# Reshaping a nanobody against a Corynebacterium stress protein

The starting design was a 120-residue nanobody set against two helices of an Asp23/Gls24 family envelope stress response protein from Corynebacterium. All structures and binding effects described here were computed, and none was measured. Residues are numbered sequentially along each chain, without an antibody numbering scheme.

Target: MPATSTPRAAPPLDPVPARRAMALARALLGVDGIAALHPGLFGEVALLYPRGRVPGLRVTPGPAPRLEVHVVVDFSAYRRPLSGLAATVRDVVRESGVDLPVDVVFADGTESPVTRRPPR

Starting nanobody: QVQLVESGGGLVQAGGSLRLSCAASGSIFRILLMGWYRQAPGKQREVVATSLDGGVTNYADSVKGRFTISRDNDKNTVDLQMNNLKPEDTADYYCRALIRLSRTSSAFYWGQGTQVTVSS

Predicted starting complex, target first:
Amino acid sequence: MPATSTPRAAPPLDPVPARRAMALARALLGVDGIAALHPGLFGEVALLYPRGRVPGLRVTPGPAPRLEVHVVVDFSAYRRPLSGLAATVRDVVRESGVDLPVDVVFADGTESPVTRRPPR
Amino acid sequence: QVQLVESGGGLVQAGGSLRLSCAASGSIFRILLMGWYRQAPGKQREVVATSLDGGVTNYADSVKGRFTISRDNDKNTVDLQMNNLKPEDTADYYCRALIRLSRTSSAFYWGQGTQVTVSS
């Protein structure tokens, strides 16, 4: 039964194109309190593209997709409630042009200072 | 420390153009994200346009094709060229930036705002 594919002017583009995902990850890695984006225990948390991937970001399946942002928190530098960091992550996602509801996952933490790392 | 200063607002007739500019000054290690919000009377503040690394930009649907954001990393400025202005573009326009202050410190900053009034 389908077929309700009636896009307005053009089919919807991928909600997170590769260049946008890379720019988002770089901005997130610049946020105070984020040591890294966490790729999951087996590397399963990533946005996948034909010519690369962006670890730490994942779009949930289904008719109401959400963006998961998996974070390693730098506890040596971050002394504020994690809800504030989650709010900052949501701001960065929205400002990057990713128009999806956001789940922030605090997947790990570190007690050592970590220099900022751009995504590969 | 860091200050964002907007300029270029004013009164303009519908169909006209304005160019807003925002300059960031102070101790800046790196600007991660820079852009424009607006707030019309009685409305919530909304994203208008943002600029991230790698030429990545984001625009609100209501301004696509009419507004153009550009960033000058040498001058630490972001400009918003607003063409074909409509009365519904009337708002206070605010510069916002995510700025890395050091290897371990970053923050969001807001400008003081500049008023744009579009008369019909």

CDR2 lay along the target's first helix, near R19, R20 and A23. CDR1 and CDR3 met that helix's end at G30 and the loop beyond. On the second helix, nanobody R96 formed salt bridges with target D91 and E95, while nanobody Y37 and T50 also hydrogen-bonded to E95. Each trial applied swaps to the incumbent, the best design so far.

## CDR2 and CDR3 across the two helices

In trial 1, L52E+D53S+S106F was predicted to bind far more weakly than the incumbent. L52 had rested against target A23 and S96, D53 had grazed R26, and S106 had hydrogen-bonded to the G30 and D32 backbone. No reliable pose emerged, but burying a charge and removing a hydroxyl were plausible costs.

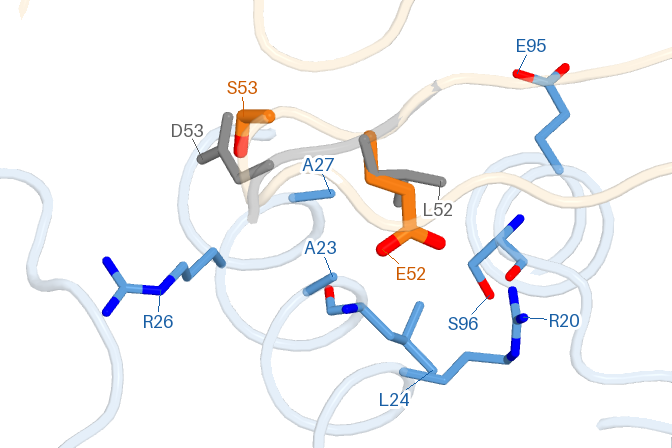
L52E and D53S overlaid on the earlier pose near target A23, R26 and S96, with old side chains gray, new ones orange and target residues blue. The close-ups each come from a single predicted structure, whose polar contacts are dashed; only those that persist from model to model count as bonds in the text.

The complex bearing R96H+R100L+S106G, in trial 2, was likely much looser than the incumbent's. These swaps removed the side chains that paired with target D91 and E95 and bonded to the G30 and D32 backbone. The variant could not be placed with confidence, and no single swap could be blamed.

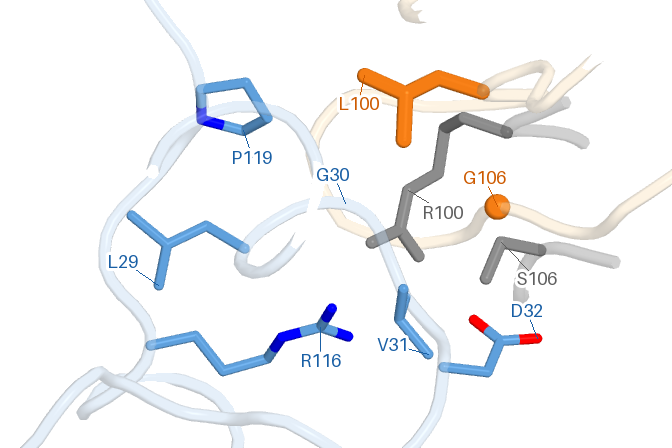
R100L and S106G beside target G30, V31 and D32.

Per the model, F108P in trial 3 probably enhanced recognition, and it became the incumbent. F108 had lain against target T88, D91, V92 and E95, whereas proline made no lasting contact. However, nanobody V47 now reached target R94, and N58 bonded to the E95 backbone, so the nanobody may have settled into a better position.

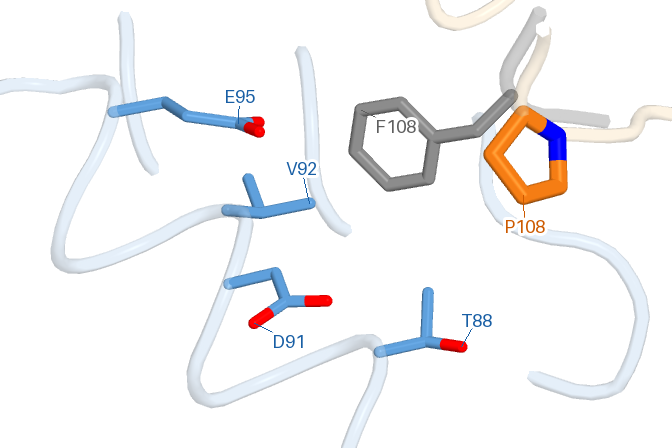
F108P beside target T88, D91, V92 and E95.

Trial 4's L52F+R100E+S105G variant was expected to bind more weakly than the incumbent. F52 spread onto target A27 and E95, and G105 stayed peripheral. E100 lost arginine's hold on target G30, perhaps because a carboxylate cannot donate a hydrogen bond to a backbone carbonyl.

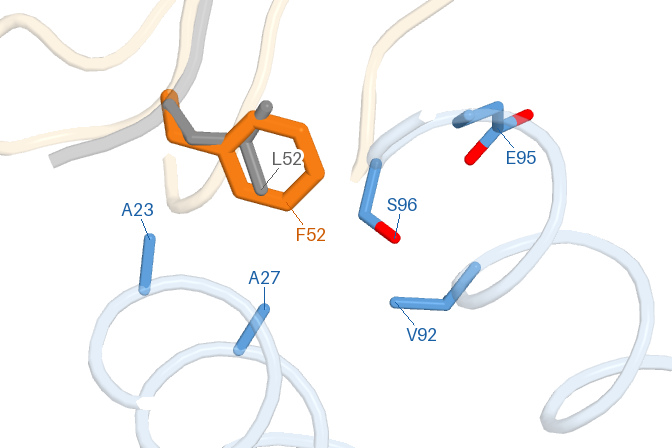
L52F among target A23, A27, E95 and S96.

## Around the target's G30

With S106T alone, in trial 5, the complex was likely looser. Threonine kept a bond to the target's G30 backbone and pressed against that residue, while nanobody R100 stopped nestling there. The added methyl group may have crowded its neighbor.

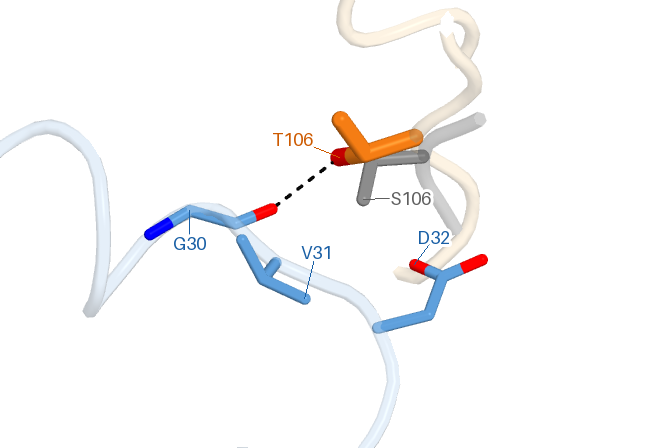
S106T beside target G30, V31 and D32.

L32F, in trial 6, probably impaired recognition in the model. Leucine had touched target G30, and the ring extended to R26 and A27. Yet nanobody R100 lost both its packing and its hydrogen bond at G30, suggesting that the extra bulk displaced a more useful contact.

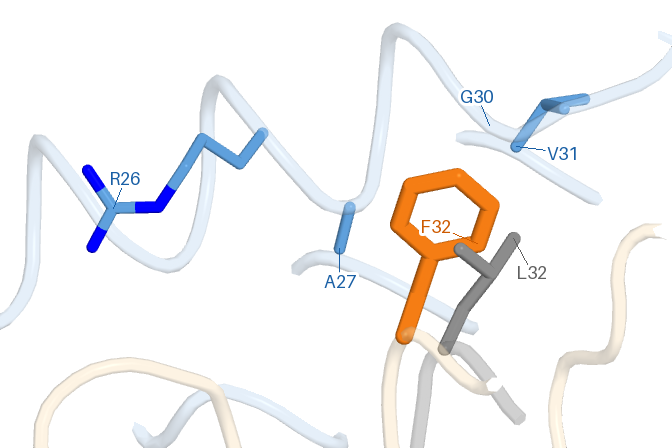
L32F near target R26, A27 and G30.

Trial 7's R100K+S106T+P108Y variant was predicted to bind more tightly and became the incumbent. K100 preserved the bond to target G30, and T106 now leaned on V31. Y108 regained the surface phenylalanine had covered and added hydrogen bonds to target E95 and the V92 backbone. That made tyrosine an appealing explanation, though it was not isolated. S106T, unfavorable alone, was carried forward in this new company.

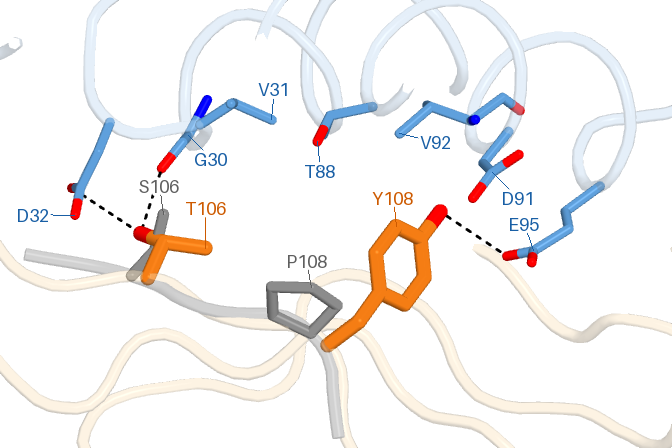
S106T and P108Y with target G30 to D32, T88, D91, V92 and E95.

## CDR2 along the first helix

The complex carrying G55L, in trial 8, was likely looser than the incumbent's. Leucine only brushed target R19, as glycine had, while nanobody N58 lost its hold on target E95 and S96. Glycine's backbone freedom may have helped CDR2 sit properly.

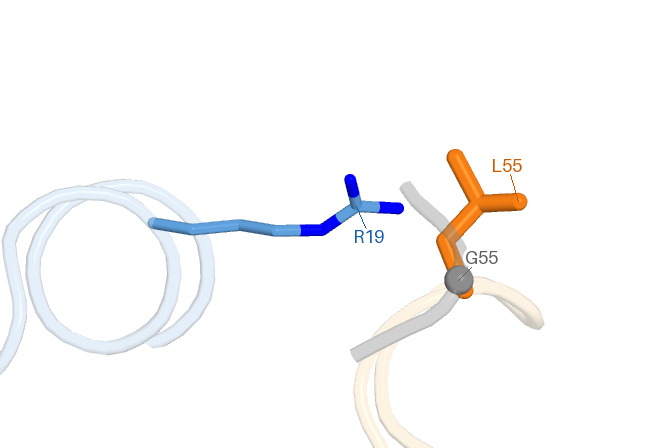
G55L beside target R19.

In trial 9, the model indicated that G54W+L101P probably improved recognition, and both swaps joined the incumbent. G54 had offered a backbone hydrogen bond to target R19. Tryptophan instead lay across M22, A23 and R26, a surface suited to a broad ring, and nanobody D53 gained a salt bridge with R26. Position 101 made no lasting contact before or after, although proline could have contributed by stiffening CDR3.

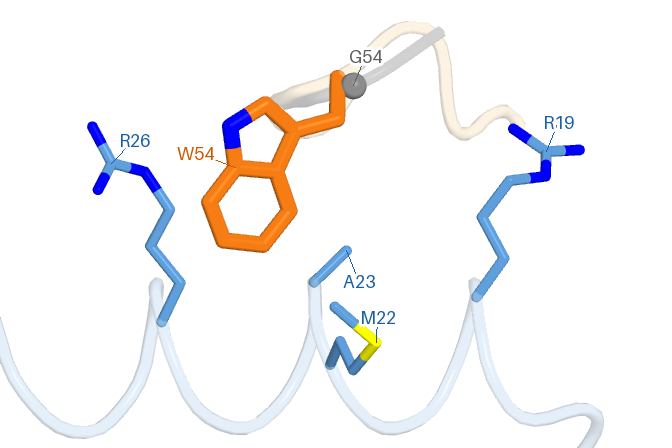
G54W with target R19, M22, A23 and R26.

Trial 10's L32P+T50I+W54Q variant was computed to bind more weakly. P32 withdrew from target G30 and V31, and I50 lacked the hydroxyl that had bonded to the E95 backbone. Q54 hydrogen-bonded to target R19 and R26, which apparently did not make up for the lost ring and the other changes.

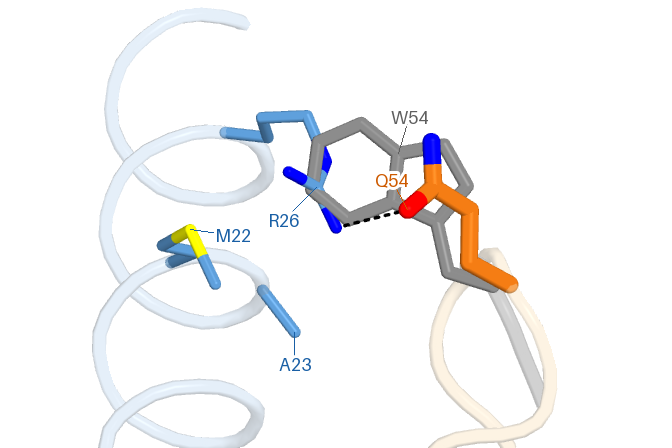
W54Q near target M22, A23 and R26.

## The second helix and its neighbors

With L98W+Y108G, in trial 11, the complex was likely far looser. W98 went from leucine's marginal contact to covering target T88, D91 and V92 and bonding to E95, while G108 lost touch. Nanobody N58, K100 and T106 also lost bonds to the target backbone, so supplying the ring from another position may have shifted the whole fit.

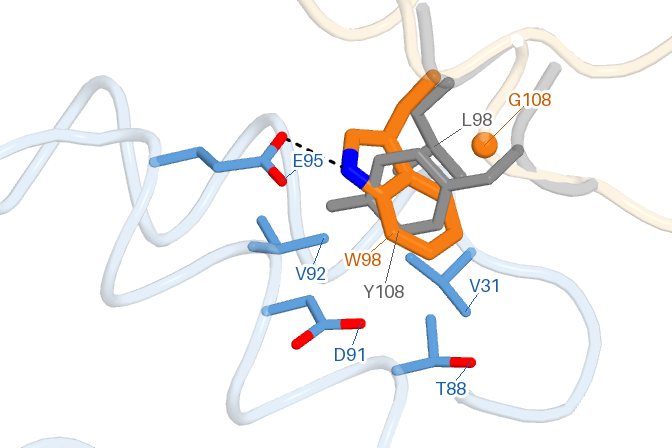
L98W and Y108G near target T88, D91, V92 and E95.

According to the model, N58Y+Y108W in trial 12 probably impaired recognition severely. Y58 still touched target G97 but gave up S96 and the bond to the E95 backbone. W108 lay against target D91 and E95 without tyrosine's hydrogen bonds, and nanobody Y37 lost its bond to R94.

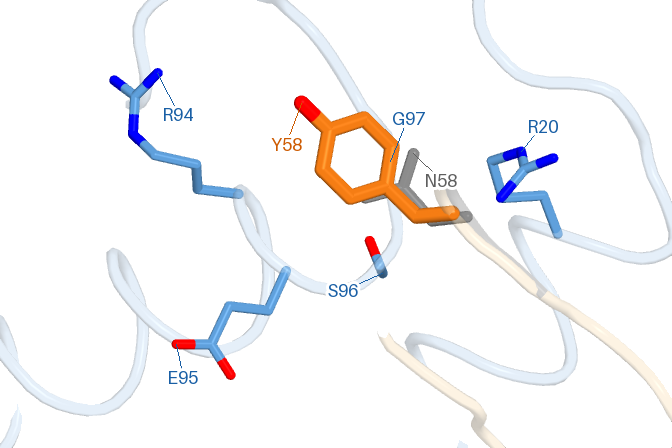
N58Y beside target E95, S96 and G97.

Trial 13's I28T+W54V+Y108W variant was also predicted to bind far more weakly. Position 28 stayed clear of the target, and V54 traded the packing on target M22, A23 and R26 for a backbone bond to R19. W108 again lacked tyrosine's bonds, and nanobody Y37 again lost target R94, hinting that this larger ring fitted poorly.

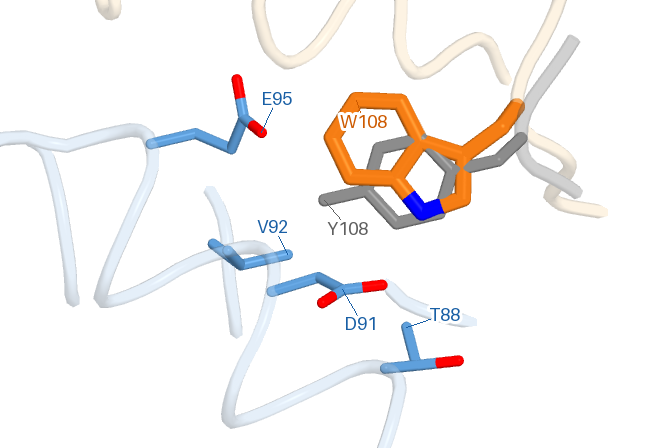
Y108W beside target T88, D91, V92 and E95.

The complex bearing L52R+W54R+Y108R, in trial 14, was likely much looser, and no dependable pose was found. Side chains that had packed against both helices all became positively charged. Repulsion from target R19, R20 and R26 may have compounded the loss of packing.

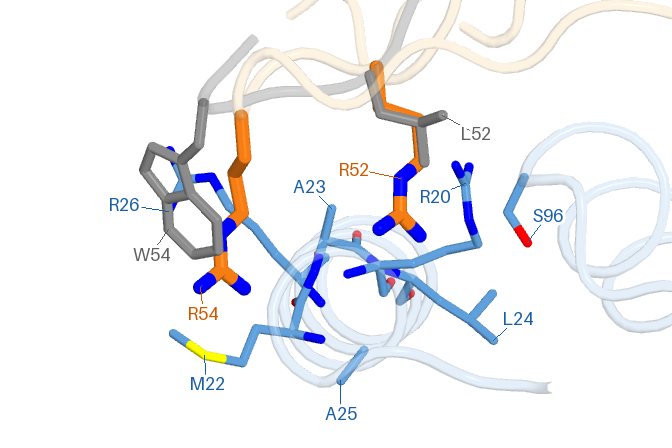
L52R and W54R overlaid on the earlier pose near target R20, M22, A23 and R26.

## CDR1 and CDR3 at the end of the first helix

In the model, R30L+L98N in trial 15 probably harmed recognition greatly. Nanobody R30 had sat near the like-charged target R26, and L98 had only skimmed V31 and V92. The variant had no trustworthy pose, and those modest contacts did not explain so large a loss.

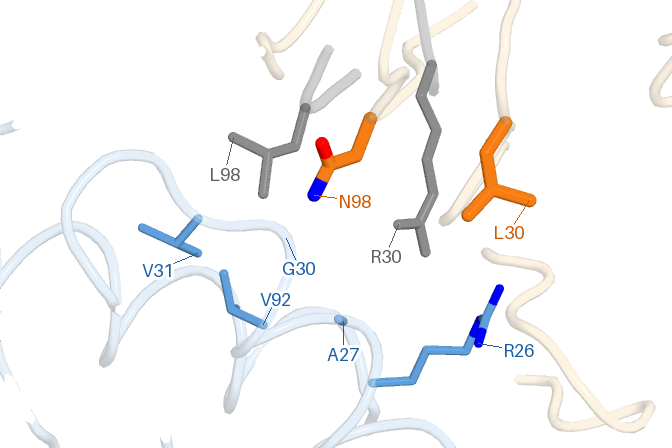
R30L and L98N near target R26, G30, V31 and V92.

Trial 16's T106Y variant was expected to bind far more weakly than the incumbent. Threonine had fitted against target V31 and D32 and bonded to the D32 backbone. Tyrosine yielded no credible pose, suggesting that its ring was too large for this spot.

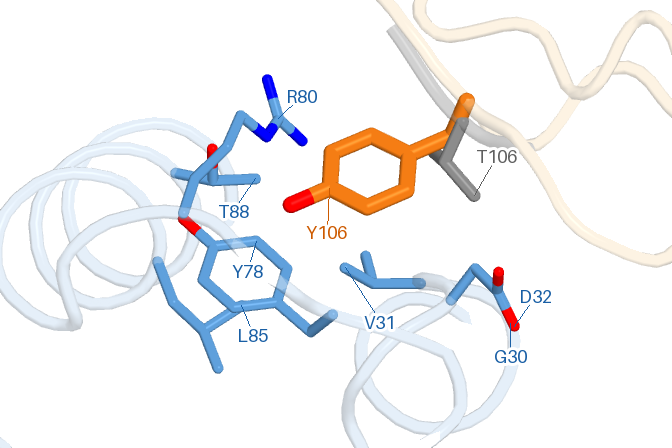
T106Y near target G30, V31 and D32.

With L32F+L52V+T106V, in trial 17, the complex was likely far looser and could not be reliably positioned. F32 repeated an unfavorable swap near target G30, V52 shortened the side chain against A23 and S96, and V106 removed the hydroxyl by D32. Any of these could have contributed.

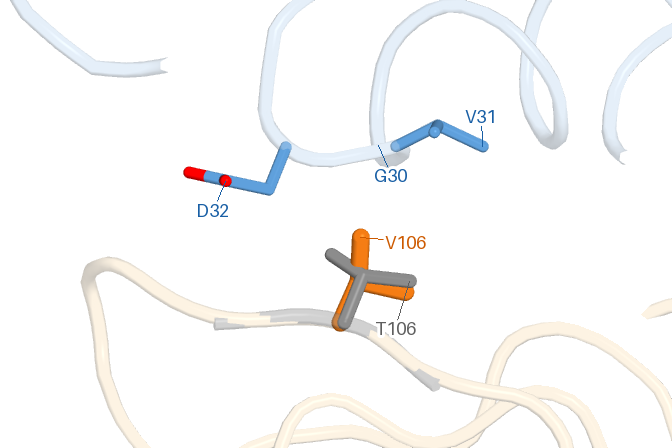
T106V overlaid on the earlier pose beside target G30, V31 and D32.

## What this target wants

The best design was the one from trial 9, which differed from the start by G54W+R100K+L101P+S106T+F108Y. It had a confidently modelled interface and was predicted to bind far better than the starting nanobody.

Final nanobody: QVQLVESGGGLVQAGGSLRLSCAASGSIFRILLMGWYRQAPGKQREVVATSLDWGVTNYADSVKGRFTISRDNDKNTVDLQMNNLKPEDTADYYCRALIKPSRTSTAYYWGQGTQVTVSS

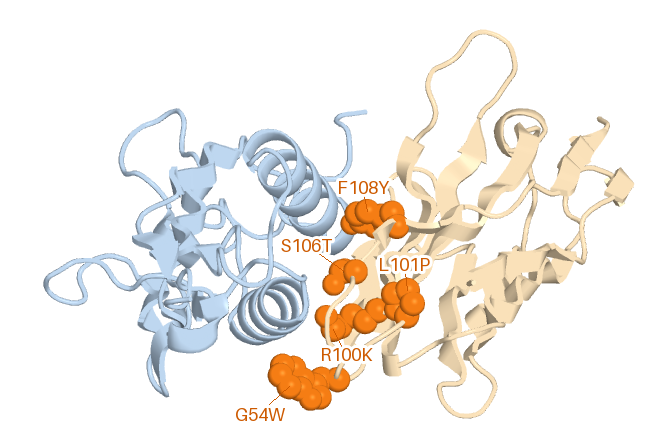
The whole final complex, with the target pale blue, the nanobody pale orange and side chains that differ from the start as orange spheres.

The predictions favored surrounding target E95 with polar partners: nanobody Y37, T50, N58, Y108 and R96, which also paired with D91. On the first helix, they favored leucine at 52, an acid at 53 facing target R26, and a broad ring at 54 over M22 and A23. Near target G30 to D32, they favored leucine at 32, a positively charged hydrogen-bond donor at 100 and a small hydroxyl side chain at 106. Several of these preferences rested on combined swaps or on residues left unchanged.

Single swaps argued against added bulk at 32 and 106 and against leucine in place of G55. Combined swaps cautioned against charge at 52 and tryptophan at 108. Overall, the predictions tended to favor extra packing when the surrounding hydrogen bonds largely survived.